The target was a BTB domain-containing protein from Pooideae.

Target sequence: MDAEVFKTLLQFIYTDSLPLVEEATTAEKLLFAADRYRLDKLKLACEEALCRHVSMDSVVVTLVLAERHSCPVLRGACMRFLSSPGNLEAVVASDGFDLLKTGSPSALLQLVVNKVMRQEQ

Starting nanobody, numbered sequentially along the chain: QVQLQESGGGLVQAGGSLRLSCAASGTEVRYNSMGWYRQAPGKQREWVAGIRPLGDIDYADFVKGRFTISRDNAKNTVFLQMNSLKPEDTAVYYCNRVRWKSREPLEPWGKGTQVTVSS

Predicted starting complex, target first:
């Protein structure tokens, strides 16, 4: 475990004070640790920080991580991002498509089904 | 603007070890598949190893457990640890952002880093 992440975990455990989590790499490491040690308040704080970093470059990796670590708030942010016009198409055209297919196949299916059902109107 | 800088090459005796580095800017290695290639004199550039954002790893058959790819997302850097080096490993080594399934490089090639393995 990264020494800065471990220090932050100990501070949260002993003080019950949520850390300021703004940087995406730090938020991701803390999310994994909070999930492992079932620190639900810290986990949610890390999810909220990662939601602010959802972008075309990050969305597929972030969605796969959200499903692996049972992060429904973060998953929802990724799904909303991918539901915006043009974003799923851009991912399908990119290297991210293979990762989405293998890492979050049910999310991909849901996005495709929703898009098809919308077009039938 | 994506920039990838290879380093860590050098001259080493057969059986020796080297650790190559690929420092990235303008892109984040944590969100991209990254790969190492090599080109020996008079030969075509060939795949060596790759790593996906979430940790899947692929090695060329000739590696046979001698090389290890890894990355440090905080340093935005990919590494290739090369052990048990052989004279046939002599080449210029390149890193790139890759299309995972095809091993296709997605960025212009950098200068690479020379690895020379003496008998």
């Amino acid at each position: 475990m990264d020494a800065e992440v471990f220090k932050t975990l100990l501070q949260f455990i002993y003080t019950d004070s949520l850390p300021l989590v703004e940087e995406a790499t730090t938020a991701e490491k803390l999310l994994f640790a909070a999930d492992r040690y079932r620190l639900d308040k810290l986990k949610l704080a890390c999810e909220e920080a990662l939601c602010r970093h959802v972008s075309m470059d990050s969305v597929v990796v972030t969605l796969v991580l959200a499903e692996r670590h049972s992060c429904p708030v973060l998953r929802g942010a990724c799904m909303r991002f991918l539901s915006s016009p043009g974003n799923l198409e851009a991912v399908v055209a990119s290297d991210g498509f293979d990762l989405l297919k293998t890492g979050s196949p049910s999310a991909l299916l849901q996005l495709v089904v929703n898009k098809v059902m919308r077009q039938e109107q | 603007q994506v920039q990838l800088q290879e380093s860590g090459g050098g001259l080493v005796q057969a059986g020796g070890s080297l650790r190559l580095s690929c420092a990235a800017s303008g892109t984040e290695v944590r969100y991209n598949s990254m790969g190492w290639y090599r080109q020996a004199p008079g030969k075509q550039r060939e795949w060596v190893a790759g790593i996906r954002p979430l940790g899947d790893i692929d090695y060329a058959d000739f590696v046979k457990g001698r090389f290890t790819i890894s990355r440090d997302n905080a340093k935005n850097t990919v590494f290739l640890q090369m052990n048990s080096l052989k004279p046939e490993d002599t080449a210029v080594y390149y890193c790139n952002r890759v299309r995972w399934k095809s091993r296709e490089p997605l960025e212009p090639w950098g200068k690479g880093t020379q690895v020379t393995v003496s008998s």

All structures and binding changes described here were predicted by computation, and none was measured.

The first candidate, V98W in CDR3, had lower predicted affinity than the starting design. Valine only grazed target D95, and tryptophan did no more. Meanwhile binder P53 came away from target L99, and binder L54 from target R68, suggesting that the bulky ring disturbed the seating of CDR2.

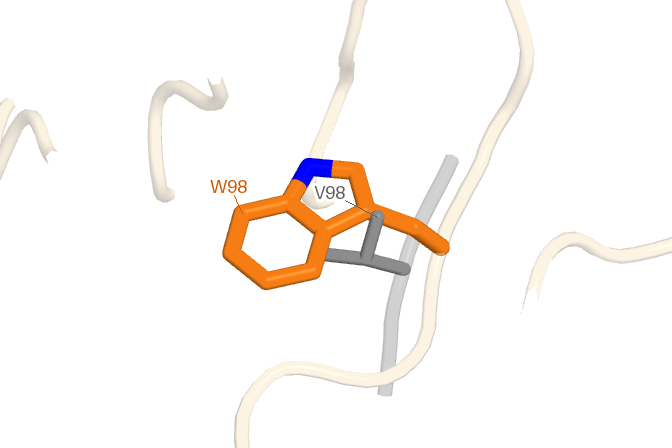
V98W is shown with no target residue near enough to draw; close-ups have the old side chain in gray, the new in orange and target residues in blue. Only one of the repeated predictions is pictured each time, with dashes for its possible hydrogen bonds; the text follows the consensus of the predictions, so the two can differ.

N32H, in CDR1, gave a predicted gain and became the parent sequence. Asparagine had no stable partner, whereas histidine lay against target D57 and hydrogen-bonded to both D57 and D95. Its ring, with two nitrogens, seemed well suited to spanning these acidic loop residues. Binder W100 lost its backbone hydrogen bond to D95, but binder R99 now bonded to the target backbone at A93 and S94, and binder R30 met target A24.

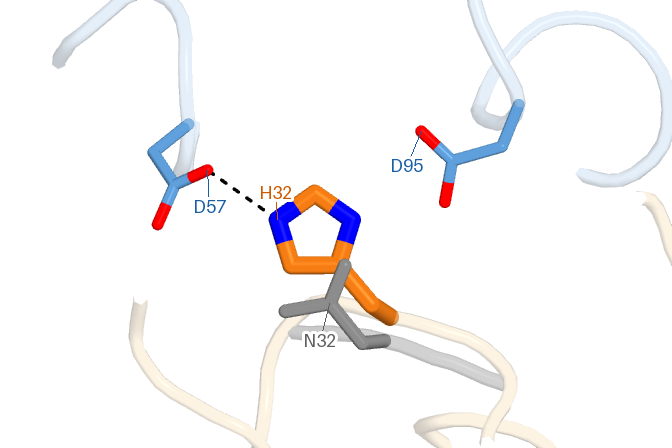
N32H is shown with target D57 and D95.

R97Q+K101Y, both in CDR3, left predicted affinity about the same and was not kept. Q97 hydrogen-bonded to target D95, while Y101 added a backbone hydrogen bond to target D98 and a contact with T102. Binder R30, however, lost its salt bridge to target E28 and its contact with A24, which may have offset the additions.

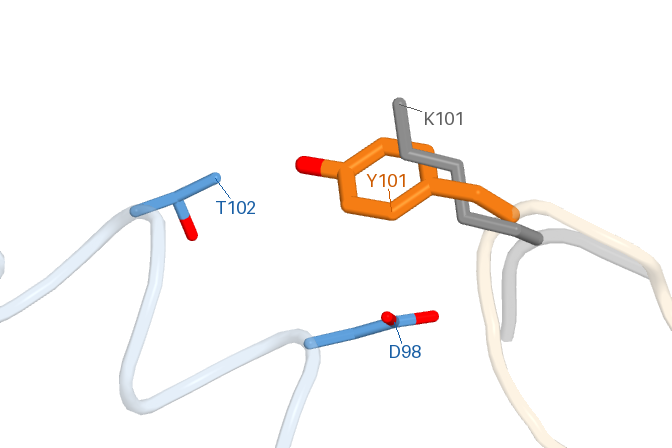
K101Y is shown with target D98 and T102.

With Y31Q in CDR1, predicted affinity decreased sharply. Tyrosine had covered target D57, S58 and V61; glutamine kept the first two but no longer reached V61. New hydrogen bonds elsewhere did not compensate, so the ring's cover of that hydrophobic side chain probably mattered.

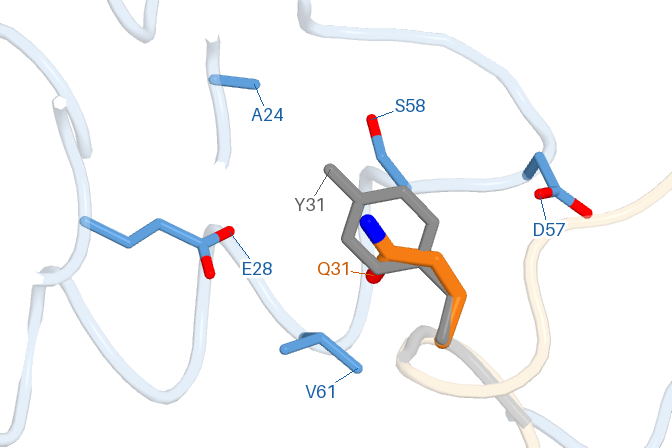
Y31Q is shown with target A24, E28, D57, S58 and V61.

Y31K, at the same position, produced a large predicted loss. Lysine might seem a natural partner for target D57, but it lacks tyrosine's broad, flat surface. The complex could not be modelled reliably, so the need for a ring remained an inference.

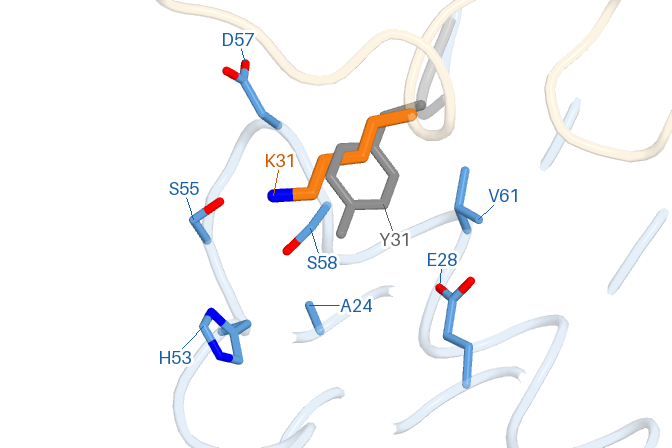
Y31K is shown with target residues including E28, D57, S58 and V61.

The binder's E28H mutation, in CDR1, increased predicted affinity and was carried forward. Glutamate had sat at the fringe of target D57, acid beside acid. H28 made a backbone hydrogen bond to D57, and binder T27 also bonded to that aspartate, although binder R30 left target A24. Removing the negative charge plausibly let the loop settle closer.

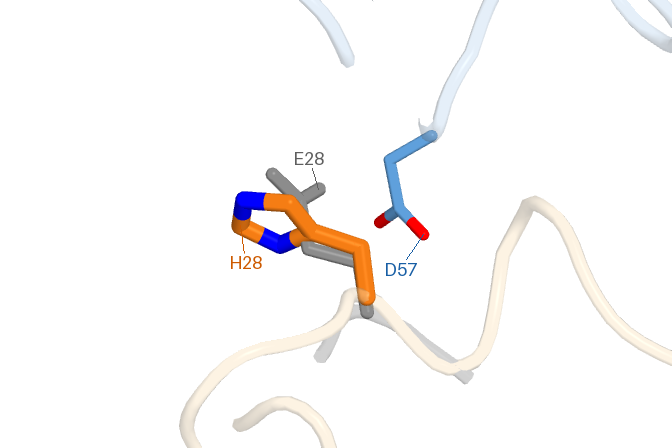
Binder E28H is shown with target D57.

For P53S in CDR2, predicted affinity was much lower. Proline had rested on target V61, while serine only brushed V61 and L99. Binder L54 picked up a contact with L99, but a small polar residue was apparently a poor substitute on this hydrophobic surface, and proline's rigidity may also have helped shape the loop.

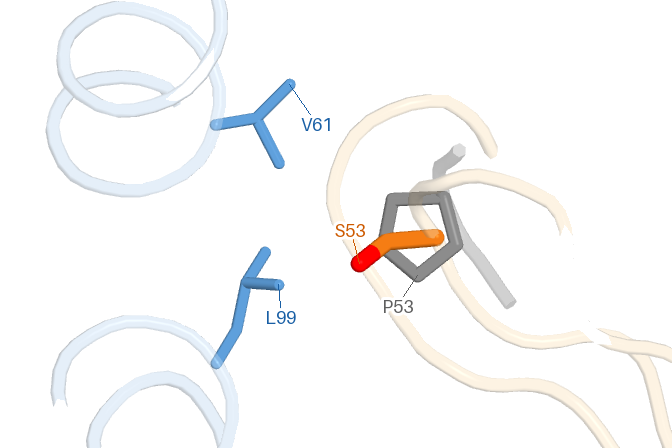
P53S is shown with target V61 and L99.

R30N, in CDR1, brought a predicted loss. Arginine had formed a salt bridge with target E28, and the shorter, neutral asparagine made only glancing contact with target T25, E28 and V61. The missing charge pair was the simplest explanation.

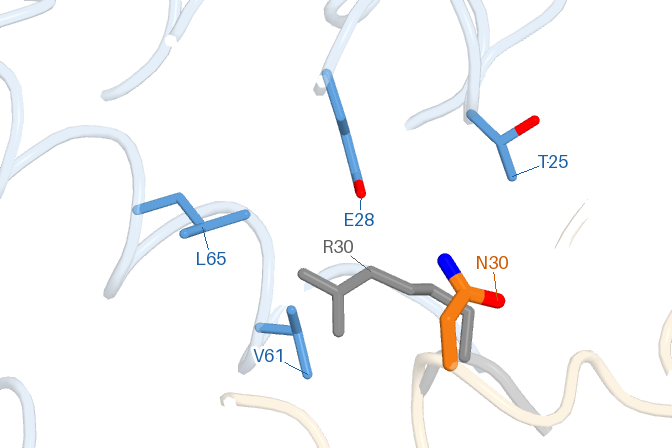
R30N is shown with target T25, E28, V61 and L65.

The next candidate, H32R, decreased predicted affinity substantially. Arginine made a salt bridge to target D95 but gave up histidine's hold on target D57, and binder T27 let go of D57 too. Binder R30 gained a hydrogen bond to target T25. Engaging both aspartates from position 32 seemed to count for more than a full positive charge on one.

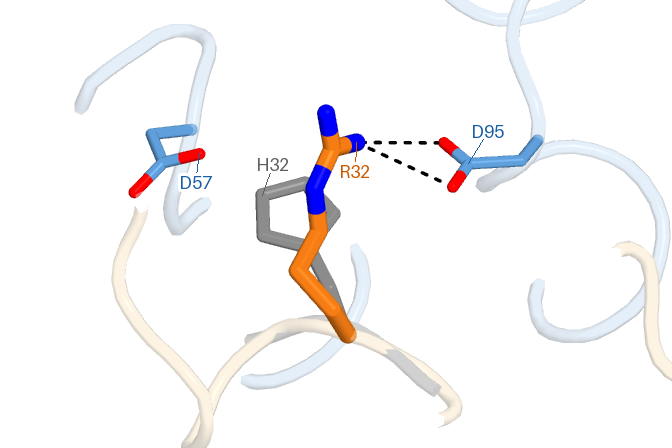
H32R is shown with target D57 and D95.

L106R, in CDR3, led to a large predicted loss. Both side chains lay against target D95, and the only contact lost was the hydrogen bond from binder T27 to target D57. Arginine formed no salt bridge despite the nearby acid, but the contacts did not explain so large an effect.

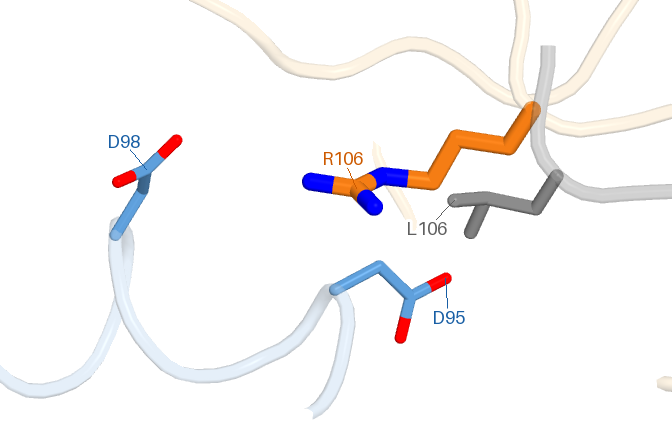
L106R is shown with target D95 and D98.

After L54G in CDR2, predicted affinity was far lower. Leucine had leaned on V64 and L65 of a target helix, and glycine, having no side chain, left them uncovered. Binder R52 also lost a salt bridge to target D98, while binder K101 gained a backbone hydrogen bond there. Lost hydrophobic contact and a looser loop were both likely contributors.

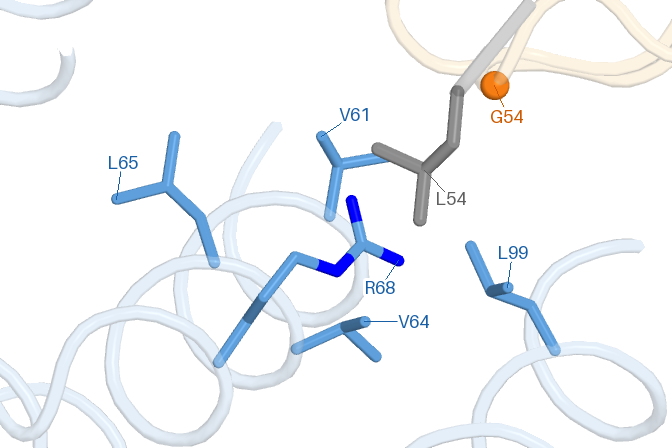
L54G is shown with target V61, V64, L65, R68 and L99.

R97S, in CDR3, caused a steep decrease in predicted affinity. Arginine had only skirted target D57 and D95; serine made no lasting contact, and binder T27 lost its bond to D57. Those changes looked modest for the outcome. Since the earlier pair containing Q97 was tolerated, a long polar side chain may have mattered more than charge itself.

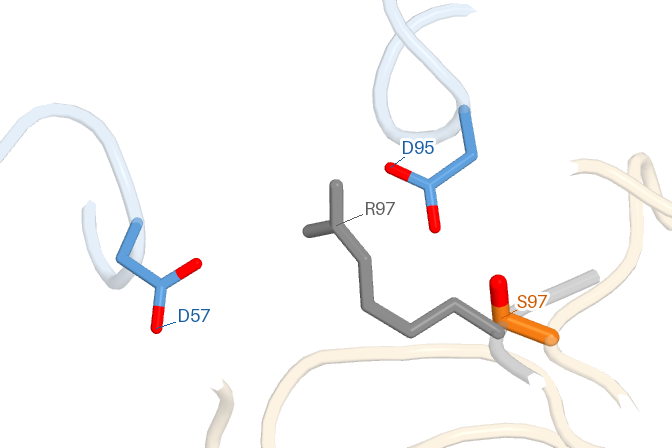
R97S is shown with target D57 and D95.

The CDR3 pair R99I+L106M gave much lower predicted affinity. Isoleucine could not reproduce arginine's hydrogen bonds to the target backbone at A93 and S94, and found no other partner. Methionine stayed against target D95 as leucine had, and binder R97 gained a salt bridge to it. The contacts pointed toward position 99, but neither mutation was tested alone.

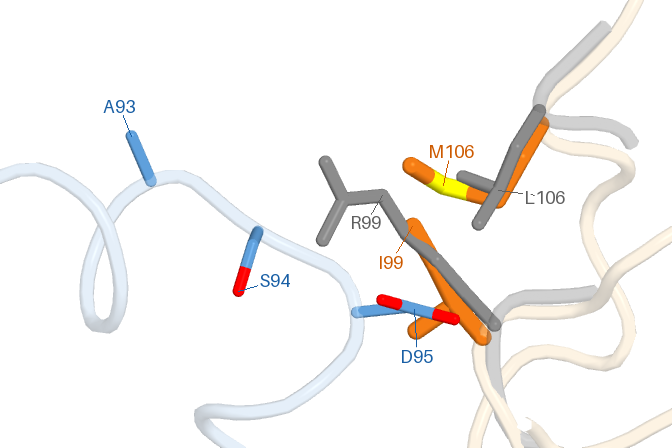
R99I+L106M is shown with target A93, S94 and D95.

With S33K in CDR1 came a large predicted loss. Serine had been marginally in touch with target D95, and lysine engaged nothing steadily. Binder T27 and H28 lost their hydrogen bonds to target D57, and binder H32 no longer lay against it. New contacts from binder R30 to target A24 and T25, and from binder L54 to target R68, suggested a shift away from D57.

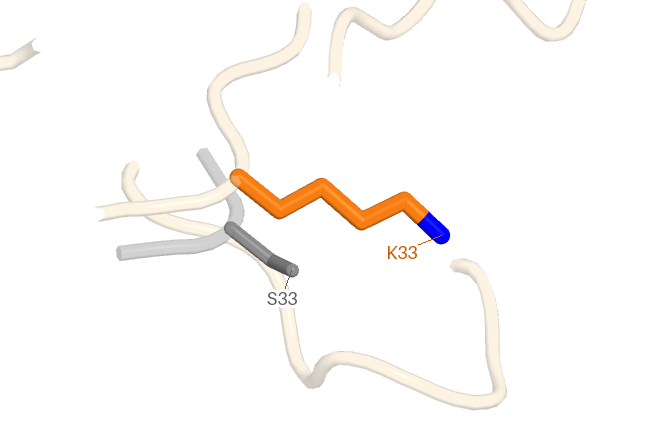
S33K is shown with no target residue close enough to draw.

R99G+L106I decreased predicted affinity. Glycine gave up the hydrogen bonds to target A93 and S94, while isoleucine preserved the contact with target D95. Position 99 was again left without a partner, though the contacts did not reveal why this pair cost less than R99I+L106M.

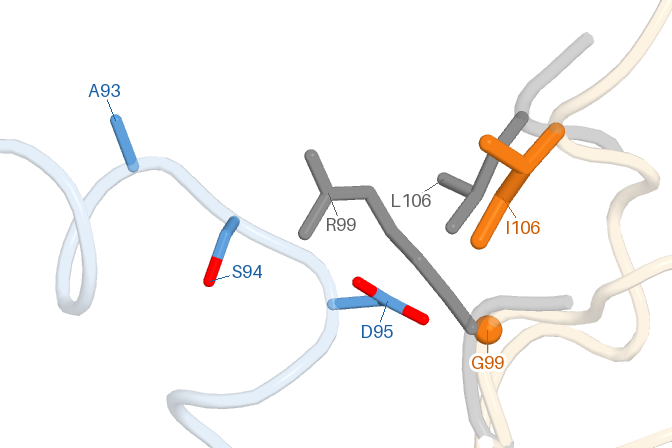
R99G+L106I is shown with target A93, S94 and D95.

For L54F+R99Y, spanning CDR2 and CDR3, predicted affinity was higher, and both mutations entered the parent sequence. Where leucine had touched target V64 and L65, phenylalanine also reached V61, R68 and L99, as befits a larger ring on a mostly hydrophobic patch. Tyrosine exchanged arginine's hydrogen bonds for close contact with target S94 and D95, and binder R97 gained a salt bridge to target D57. Either mutation, or both, could have been responsible.

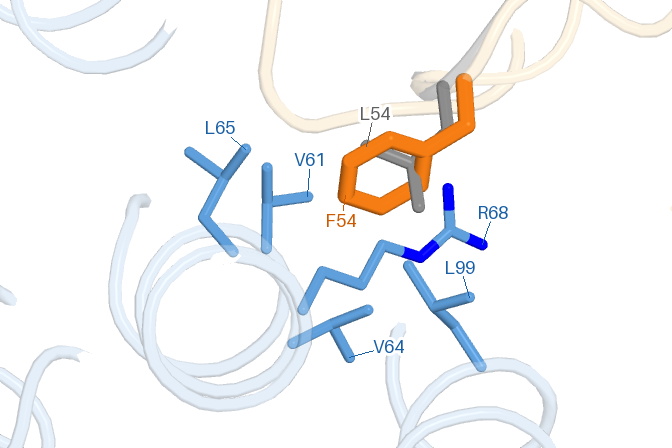
L54F is shown with target V61, V64, L65, R68 and L99.

Binder K101R, in CDR3, made essentially no difference to predicted affinity and was not retained. Arginine kept lysine's contact with target D98 and added a salt bridge. Such pairs can contribute little, because both charges must shed water to meet, and that may have applied here.

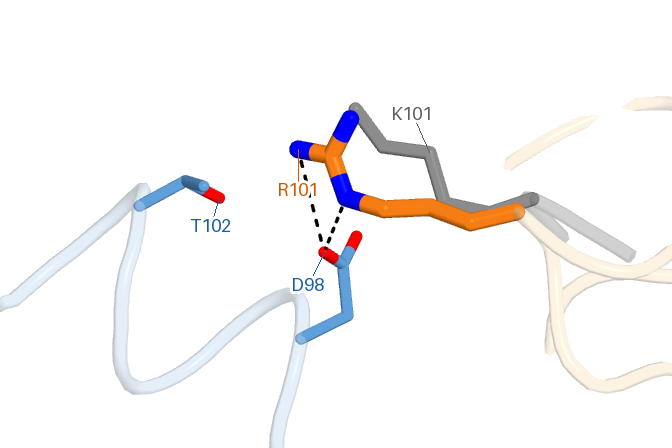
Binder K101R is shown with target D98 and T102.

P53L+F54Q, in CDR2, resulted in a large predicted loss. Proline and phenylalanine had together covered target V61, V64, L65, R68 and L99. No trustworthy placement emerged for this candidate, so its contacts were unknown; removing the rigid proline and replacing the aromatic ring with a polar amide were both plausible causes.

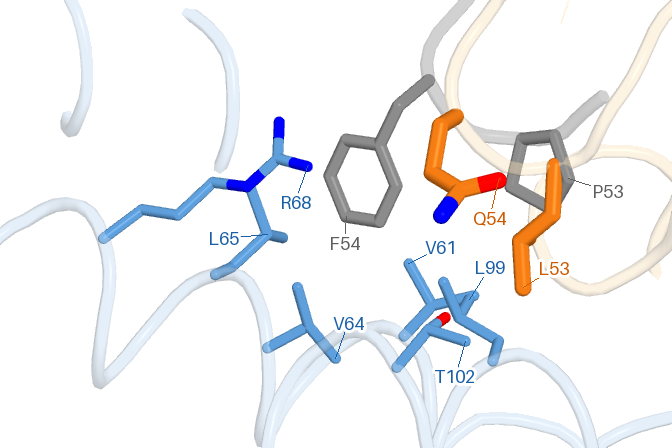
P53L+F54Q is laid onto the earlier design's pose, with target V61, V64, L65, R68, L99 and T102.

The best design overall carried E28H+N32H+L54F+R99Y, with a confidently modelled interface and far higher predicted affinity than the start.

Its sequence was: QVQLQESGGGLVQAGGSLRLSCAASGTHVRYHSMGWYRQAPGKQREWVAGIRPFGDIDYADFVKGRFTISRDNAKNTVFLQMNSLKPEDTAVYYCNRVYWKSREPLEPWGKGTQVTVSS

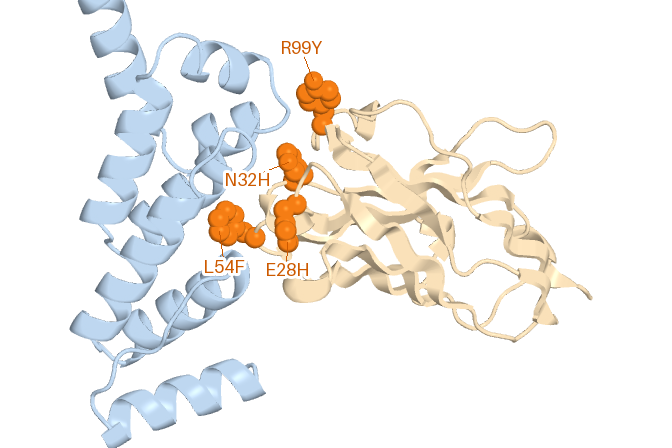
The whole final complex is shown with the target in pale blue, the binder in pale orange and side chains that differ from the start as orange spheres.

Taken together, the predictions favored a binder that served two kinds of target surface. The hydrophobic patch of V61, V64, L65 and L99 was best met by tyrosine at binder position 31, proline at 53 and a large nonpolar residue at 54. The target's acidic loop residues D57 and D95 were best met by a histidine at binder position 32 bridging both, supported by T27, histidine rather than glutamate at 28, and a long polar residue such as arginine at 97. Around these, the predictions favored binder R30 paired with target E28, a side chain at 99 that stayed engaged near target S94, and leucine rather than arginine at 106. They disfavored small or polar replacements over the hydrophobic patch and bulky ones at binder positions 33 and 98. Acidic as this site was, new positive charges at binder positions 31, 32, 33 and 106 each brought a large predicted loss.